# Exploring a nanobody interface with a cyanobacterial DUF433 protein

The target was a DUF433 domain-containing protein from Cyanophyceae, the cyanobacteria, and the sequence used may represent just one domain of it. The site spanned helices and loops bearing a mix of charged, polar and hydrophobic side chains.

Target sequence: MVTTVNIGSLIVATSDVCAGRPRINNKRFSVEQIVTLTKEGLSPQQIVSEYSFLTLAEVHAALAYYYANPEQIEQYLEEEMAEYQQLLAQYKSR

The binder was a 122-residue nanobody, whose framework carries three variable loops, CDR1, CDR2 and CDR3.

Starting sequence: QVQLVESGGGMVQPGGSLRLSCAASGFPVRRFAMSWVRRAPGKGPEWVSTIRQFTGVTYYADSVKGRFTISRDNAKNTLYLQMNSLKPEDTALYYCARGREHSFHFSDIAYWGQGTQVTVSS

Backbone model:
Amino acid sequence: MVTTVNIGSLIVATSDVCAGRPRINNKRFSVEQIVTLTKEGLSPQQIVSEYSFLTLAEVHAALAYYYANPEQIEQYLEEEMAEYQQLLAQYKSR
Amino acid sequence: QVQLVESGGGMVQPGGSLRLSCAASGFPVRRFAMSWVRRAPGKGPEWVSTIRQFTGVTYYADSVKGRFTISRDNAKNTLYLQMNSLKPEDTALYYCARGREHSFHFSDIAYWGQGTQVTVSS
């Protein structure tokens, strides 16, 4: 039996996972994590080689989501850097 | 069990160099973001440098950029920090730190060692 996958359902956002940021459906792996790996030079094939629970379809769906929503994803990446700086300041106060 | 053991610290004059090592066991360094964090006397921890899992892309705090080089040897399961052009303000206890599995946040530290002391003074 051949099952057709709805590509639109591969990427979801729910408030209880990844702080509501776009992610791969049923997995704790976000679109911006895929984008980060891609910006660091990994191909989709290399990404699934390192994270075997991901499929090529899921990685490509995340990239398509990014290319359709680049400002949203770039803003999330910027927010994570700001969170990092704030958390580091908390470590400094200890 | 996860273990991180830093070494290579010591006393050095300003302008000198040191190479820190972090021997890791219980996990392959290639699969985790690995960082150096330092704590100067009377101050909180300061992020120094990170090498990303798999890709090996490196990141540096502005205060050390151009002077420090992070690297790793996956075969020896060891992280390094080459410190050149050392300044008195680099005086600190330097820690090797490992990120959480599948985490890309530099601040998501799951383990760190006991540290190695670096003292830069005339």
């Amino acid at each position: 039996m051949v099952t057709t996958v709805n590509i639109g359902s591969l990427i979801v956002a729910t408030s209880d996972v990844c702080a509501g940021r776009p992610r791969i459906n049923n997995k704790r792996f976000s679109v911006e994590q895929i984008v980060t790996l891609t910006k660091e030079g990994l191909s989709p094939q290399q990404i699934v080689s390192e994270y075997s629970f991901l499929t090529l379809a899921e990685v490509h769906a995340a990239l398509a989501y990014y290319y359709a929503n680049p400002e949203q994803i770039e803003q999330y990446l910027e927010e994570e850097m700001a969170e990092y700086q704030q958390l580091l300041a908390q470590y400094k106060s200890r | 069990q996860v273990q991180l053991v830093e070494s290579g610290g010591g006393m050095v004059q300003p302008g000198g160099s040191l190479r820190l090592s972090c021997a890791a066991s219980g996990f392959p360094v290639r699969r985790f973001a690995m960082s150096w964090v330092r704590r100067a006397p009377g101050k909180g921890p300061e992020w120094v440098s990170t090498i990303r899992q798999f890709t090996g892309v490196t990141y540096y705090a502005d205060s050390v950029k151009g002077r420090f080089t992070i690297s790793r040897d996956n075969a020896k399961n060891t992280l390094y920090l080459q410190m050149n052009s050392l300044k008195p303000e680099d005086t600190a206890l330097y820690y090797c730190a490992r990120g959480r599995e599948h985490s890309f946040h530099f601040s998501d530290i799951a383990y760190w060692g006991q540290g190695t002391q670096v003292t830069v003074s005339s």

Every structure and binding effect described here was predicted by computer, not measured. Each step mutated the current lead, meaning the best design up to that point. Residues are numbered sequentially along each chain, without an antibody numbering scheme.

## Step 1: H105R and S107Y

Predicted affinity with H105R and S107Y was essentially unaltered. Neither the starting design nor this CDR3 variant could be placed reliably on the target, so there were no contacts to compare. The starting design remained the lead.

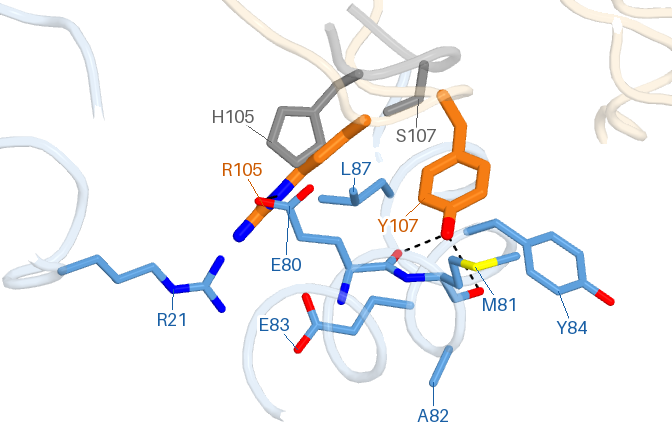
H105R and S107Y, with old side chains in gray, new ones in orange and target residues, including Glu80, Glu83 and Tyr84, in blue. Dashes in these pictures mark polar contacts in a single prediction; the text goes by what most predictions agree on, which may be fewer bonds.

## Step 2: Q53H

Q53H was modeled next, and it appeared to leave binding unaffected. The new CDR2 histidine found no consistent partner on the target, and the mutation was set aside.

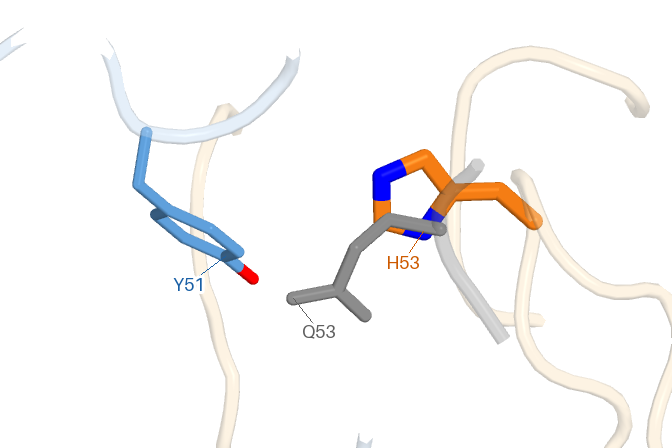
Q53H with target Tyr51.

## Step 3: A33Q

A33Q outperformed the current lead in the predictions and was carried forward. The new CDR1 glutamine made no lasting contact with the target, so direct interactions did not explain the gain.

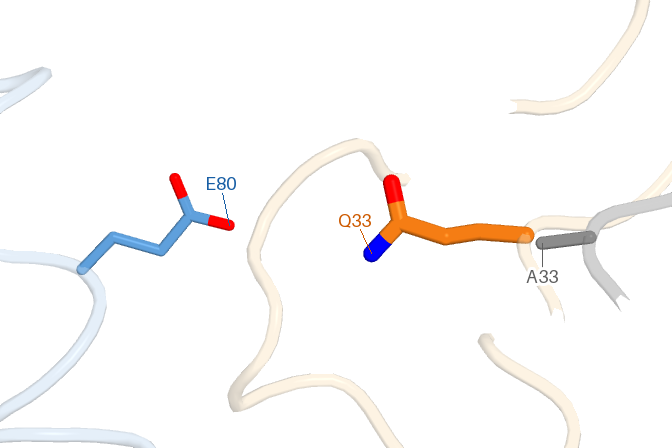
A33Q with target Glu80.

## Step 4: S107F

With S107F applied, predicted binding was maintained. In CDR3, serine had rested against target Tyr84, while phenylalanine also reached Met81, Gln85 and Leu88. The binder shifted, however: its Trp47 and Phe106 left target Tyr84, its His105 and Asp108 moved onto that ring, and its Tyr95 met target Arg94. These exchanges may have canceled out, and the lead kept serine.

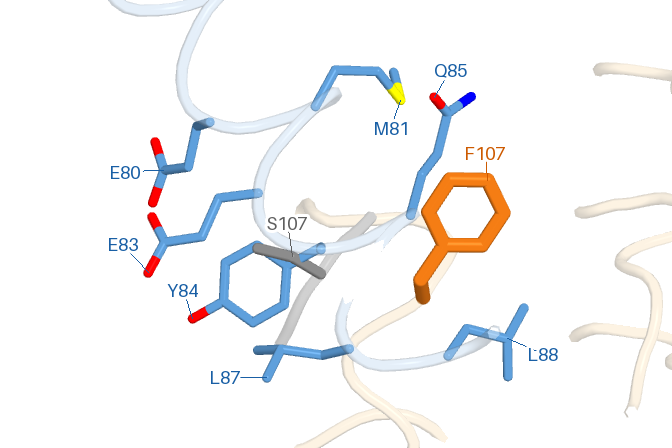
S107F with target Met81, Tyr84, Gln85 and Leu88.

## Step 5: S107N

Adding S107N was expected to make little difference to binding. Asparagine lay against target Leu87, whereas serine had touched Tyr84. The position seemed to accept both polar and aromatic side chains, and the lead was unchanged.

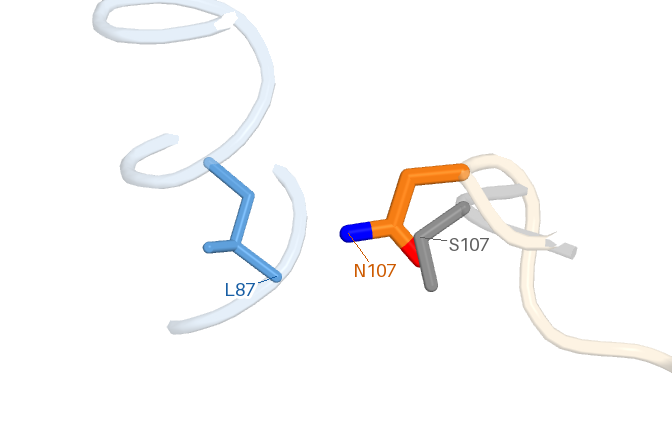
S107N with target Leu87, the old binder overlaid on the new pose.

## Step 6: I109S

I109S was predicted to be affinity-reducing and was dropped. The CDR3 isoleucine had leaned on target Tyr84, and with serine the binder had no dependable placement. A small polar side chain probably offered too little surface to support this part of the loop.

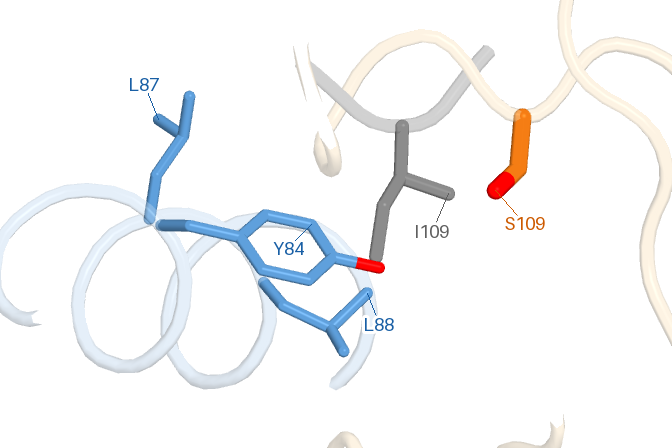
I109S with target Tyr84, Leu87 and Leu88.

## Step 7: S35K

Computed affinity with S35K was compromised, so serine stayed. Binder Ser35, in CDR1, had only grazed target Tyr84, and the lysine variant could not be positioned with confidence. A long, charged side chain may have been hard to accommodate there.

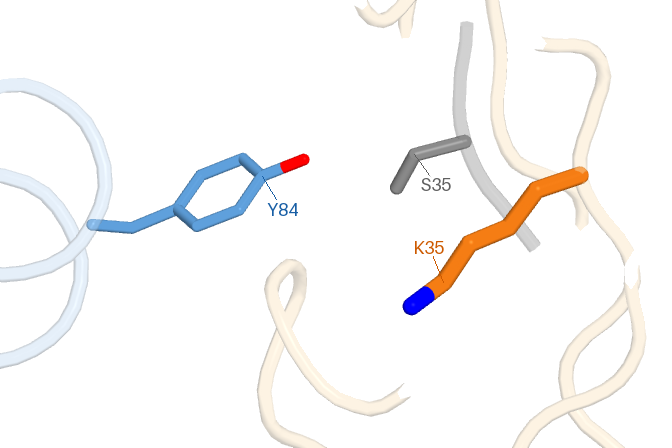
S35K with target Tyr84.

## Step 8: H105R

Modeled on its own, H105R appeared to leave binding unaffected. Histidine had brushed target Arg21, Glu32 and Glu80, while arginine lay against Glu80 and formed salt bridges with it and Glu83. Charged groups give up favorable interactions with water when they pair, which may be why the bridges brought no net benefit. Histidine was retained.

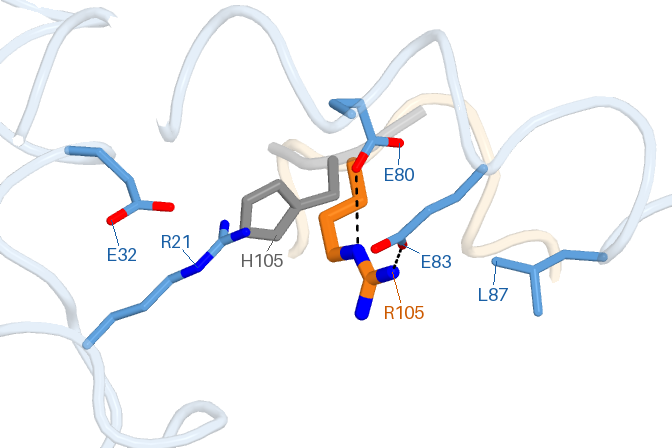
H105R with target Arg21, Glu32, Glu80 and Glu83.

## Step 9: F106D

F106D underperformed the current lead in predicted binding and was discarded. The CDR3 phenylalanine had nestled against target Met81 and Tyr84, with a backbone hydrogen bond to Glu80. With aspartate, the binding arrangement became uncertain. A negative charge was probably a poor substitute for a ring beside hydrophobic and acidic neighbors.

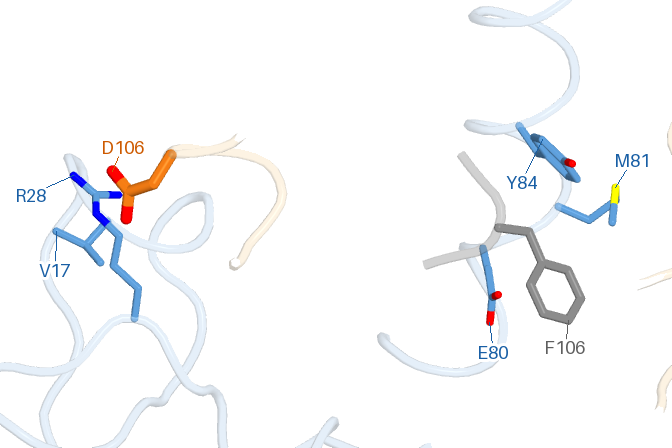
F106D with target Glu80, Met81 and Tyr84, the variant overlaid on the earlier design's pose.

## Step 10: V57A

With V57A applied, modeled binding was enhanced, and this variant became the current lead. Both valine and alanine at this CDR2 position touched target Glu40, so the contacts offered no clear explanation. Less hydrophobic bulk may have suited the charged glutamate.

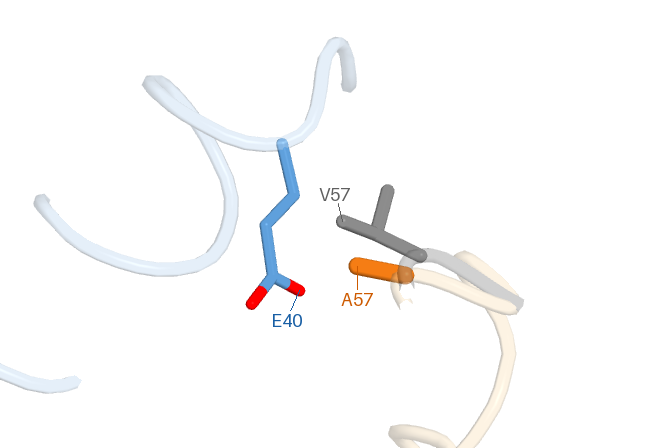
V57A with target Glu40.

## Step 11: F54V

Adding F54V was predicted to make binding tighter, and it was kept. Valine in CDR2 preserved phenylalanine's contacts with target Glu50 and Tyr51. Meanwhile, binder Arg31 gained a salt bridge to target Glu50 and a hydrogen bond to its backbone. Removing the ring plausibly gave the arginine room to approach.

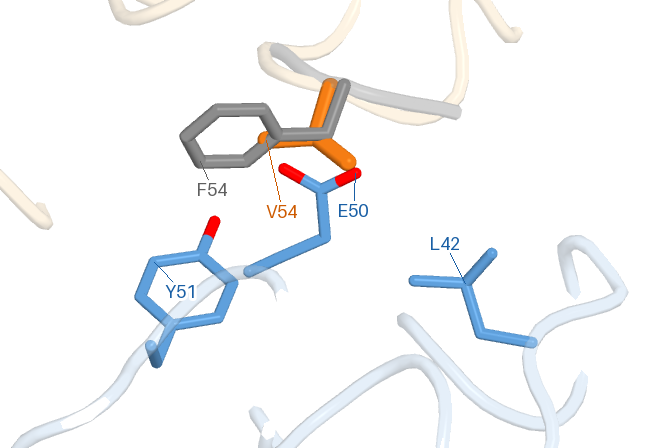
F54V with target Leu42, Glu50 and Tyr51.

## Step 12: F104I

F104I was computed to be affinity-reducing and was not adopted. The CDR3 phenylalanine had covered target Gln33, Thr36 and Leu37. Isoleucine no longer reached Leu37, and binder Val54 lost touch with target Tyr51. Hydrophobicity alone seemed insufficient without the ring's reach and shape.

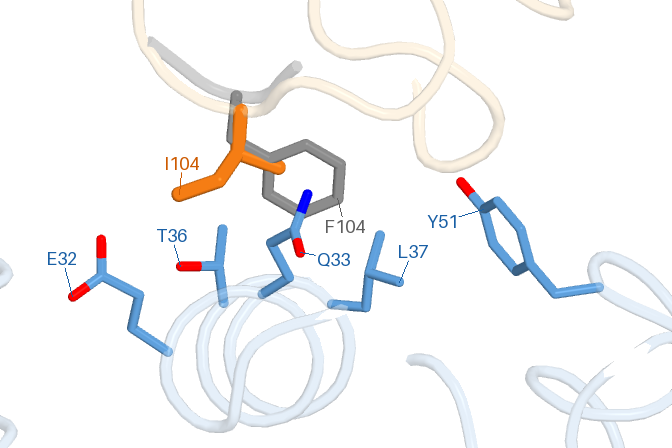
F104I with target Gln33, Thr36, Leu37 and Tyr51.

## Step 13: R52Y and Y59F

Predicted affinity with R52Y and Y59F was severely compromised, and neither was kept. Both CDR2 residues had engaged target Glu40, Arg52 through packing and a salt bridge, and Tyr59 through a hydrogen bond. The variant lacked both the positive charge at 52 and the hydroxyl at 59, and had no reliable pose. This step could not divide the blame between them.

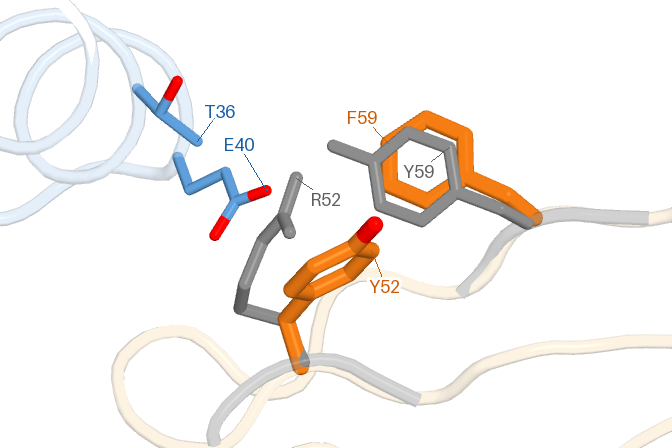
R52Y and Y59F with target Thr36 and Glu40, the variant overlaid on the earlier design's pose.

## Step 14: I109H

When I109H was modeled, binding appeared about the same, so isoleucine stayed. In this lead, binder Ile109 made a backbone hydrogen bond to target Tyr91, whereas histidine held no persistent contact. That left the tolerance unexplained, although the contrast with serine suggested that side-chain size mattered.

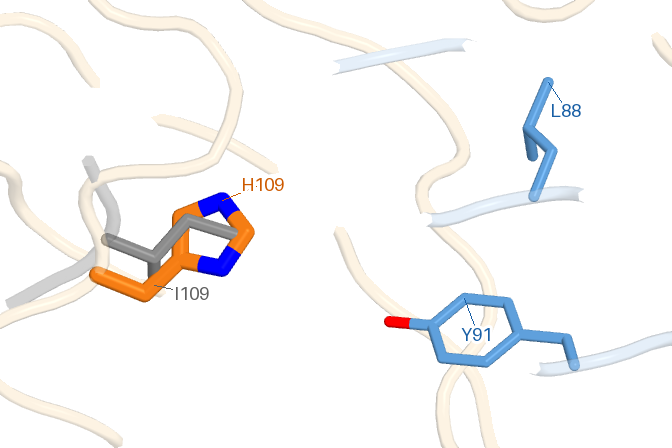
I109H with target Leu88 and Tyr91.

## Step 15: H102L and S107V

Together, H102L and S107V were predicted to outperform the current lead, and both were carried forward. In CDR3, Leu102 kept histidine's backbone hydrogen bond to target Gln33 and its contacts with target Tyr51 and Phe53. Binder Val107 touched target Tyr84 and Leu87, as serine had in this lead, and added Leu88, while binder Phe106 lost contact with target Tyr84. Both new side chains were more hydrophobic and plausibly suited their neighbors, but neither was tested alone.

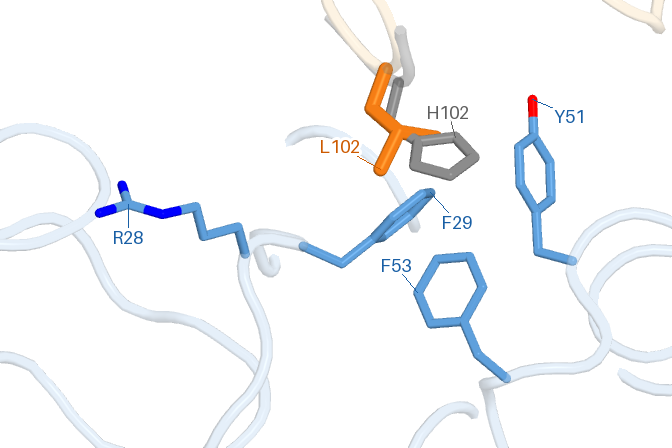
H102L with target Arg28, Phe29, Tyr51 and Phe53.

## Step 16: R52G

With R52G applied, predicted binding was sharply reduced, and arginine stayed. Glycine removed the side chain that had lain against target Glu40 and paired with its charge, and no trustworthy placement remained. This supported a major role for Arg52 itself, though glycine's flexibility may also have unsettled the loop.

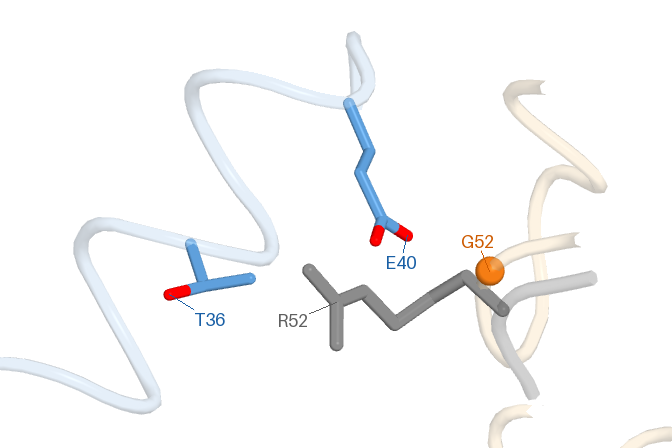
R52G with target Thr36 and Glu40.

## Step 17: V54Y

Adding V54Y was expected to make binding weaker, so valine was retained. Tyrosine still touched target Glu50 and Tyr51, but binder Arg31 lost its salt bridge and hydrogen bond to Glu50. Elsewhere, binder Pro45 left target Lys92, and binder Arg39 settled against target Arg94. Like phenylalanine, tyrosine at 54 seemed to obstruct Arg31.

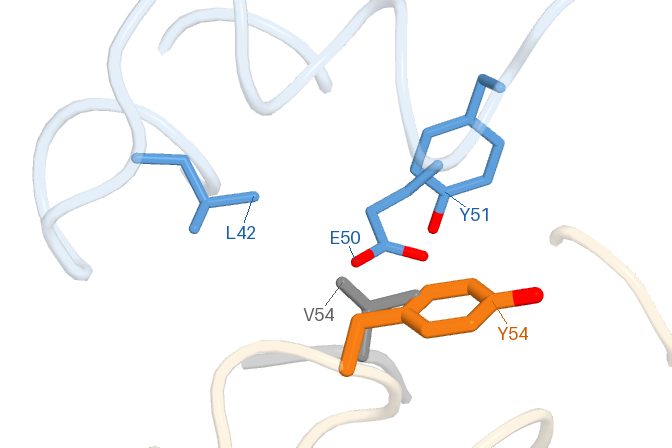
V54Y with target Leu42, Glu50 and Tyr51.

## Step 18: F104K

F104K was predicted to be strongly affinity-reducing and was rejected. Lysine gave up the ring's contacts with target Gln33, Thr36 and Leu37 and merely skimmed Glu80. Binder Gln53 and Val54 also lost their hold on target Tyr51, as did binder Val107 on target Leu87. Replacing this ring with a flexible, charged chain apparently disturbed the wider interface.

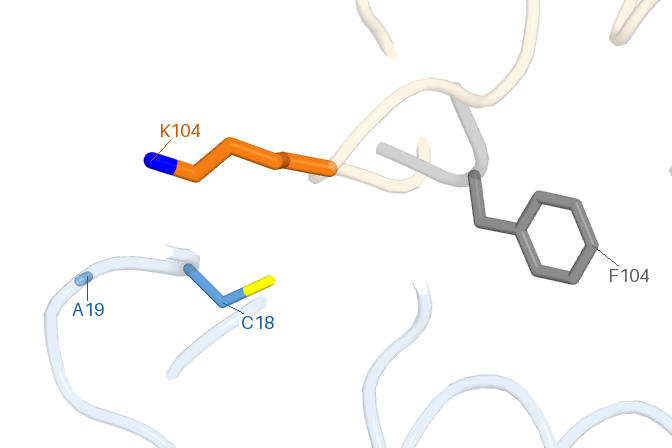
F104K with target Cys18 and Ala19, the old binder overlaid on the new pose.

## The resulting design

The best design overall came from step 15 and carried A33Q, F54V, V57A, H102L and S107V. Its predicted binding was far better than the starting design's, and its interface was modeled with confidence.

Final sequence: QVQLVESGGGMVQPGGSLRLSCAASGFPVRRFQMSWVRRAPGKGPEWVSTIRQVTGATYYADSVKGRFTISRDNAKNTLYLQMNSLKPEDTALYYCARGRELSFHFVDIAYWGQGTQVTVSS

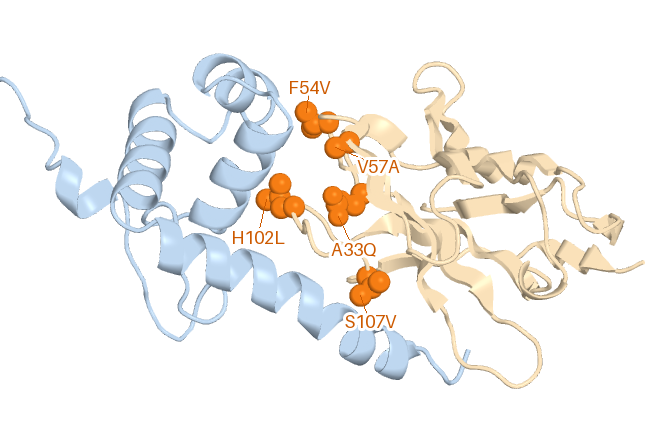
The whole final complex, with the target in pale blue, the binder in pale orange and side chains that differ from the start as orange spheres.

## What this target wants from a binder

The predictions favored charged and polar partners for two target glutamates. Target Glu40 paired with binder Arg52 and took hydrogen bonds from Thr55 and Tyr59, with alanine preferred to valine nearby at 57. Target Glu50 paired with binder Arg30 and Arg31, the latter apparently helped by a compact valine at 54.

In CDR3, they favored hydrophobic side chains: Phe104 against target Gln33, Thr36 and Leu37, Phe106 against target Met81, and Leu102 and Val107 as a pair. Binder position 109 accepted isoleucine or histidine, and glutamine beat alanine at binder position 33 in CDR1 for no evident contact reason. Framework residues Val37, Arg39, Pro45, Trp47 and Trp112 met the target between Tyr84 and Arg94, though their importance went untested.

Extra contacts from arginine at 105 or phenylalanine at 107 earned no predicted advantage. The predictions argued against removing Arg52, replacing the rings at 104 or 106, or placing an aromatic residue at 54, lysine at 35 or serine at 109.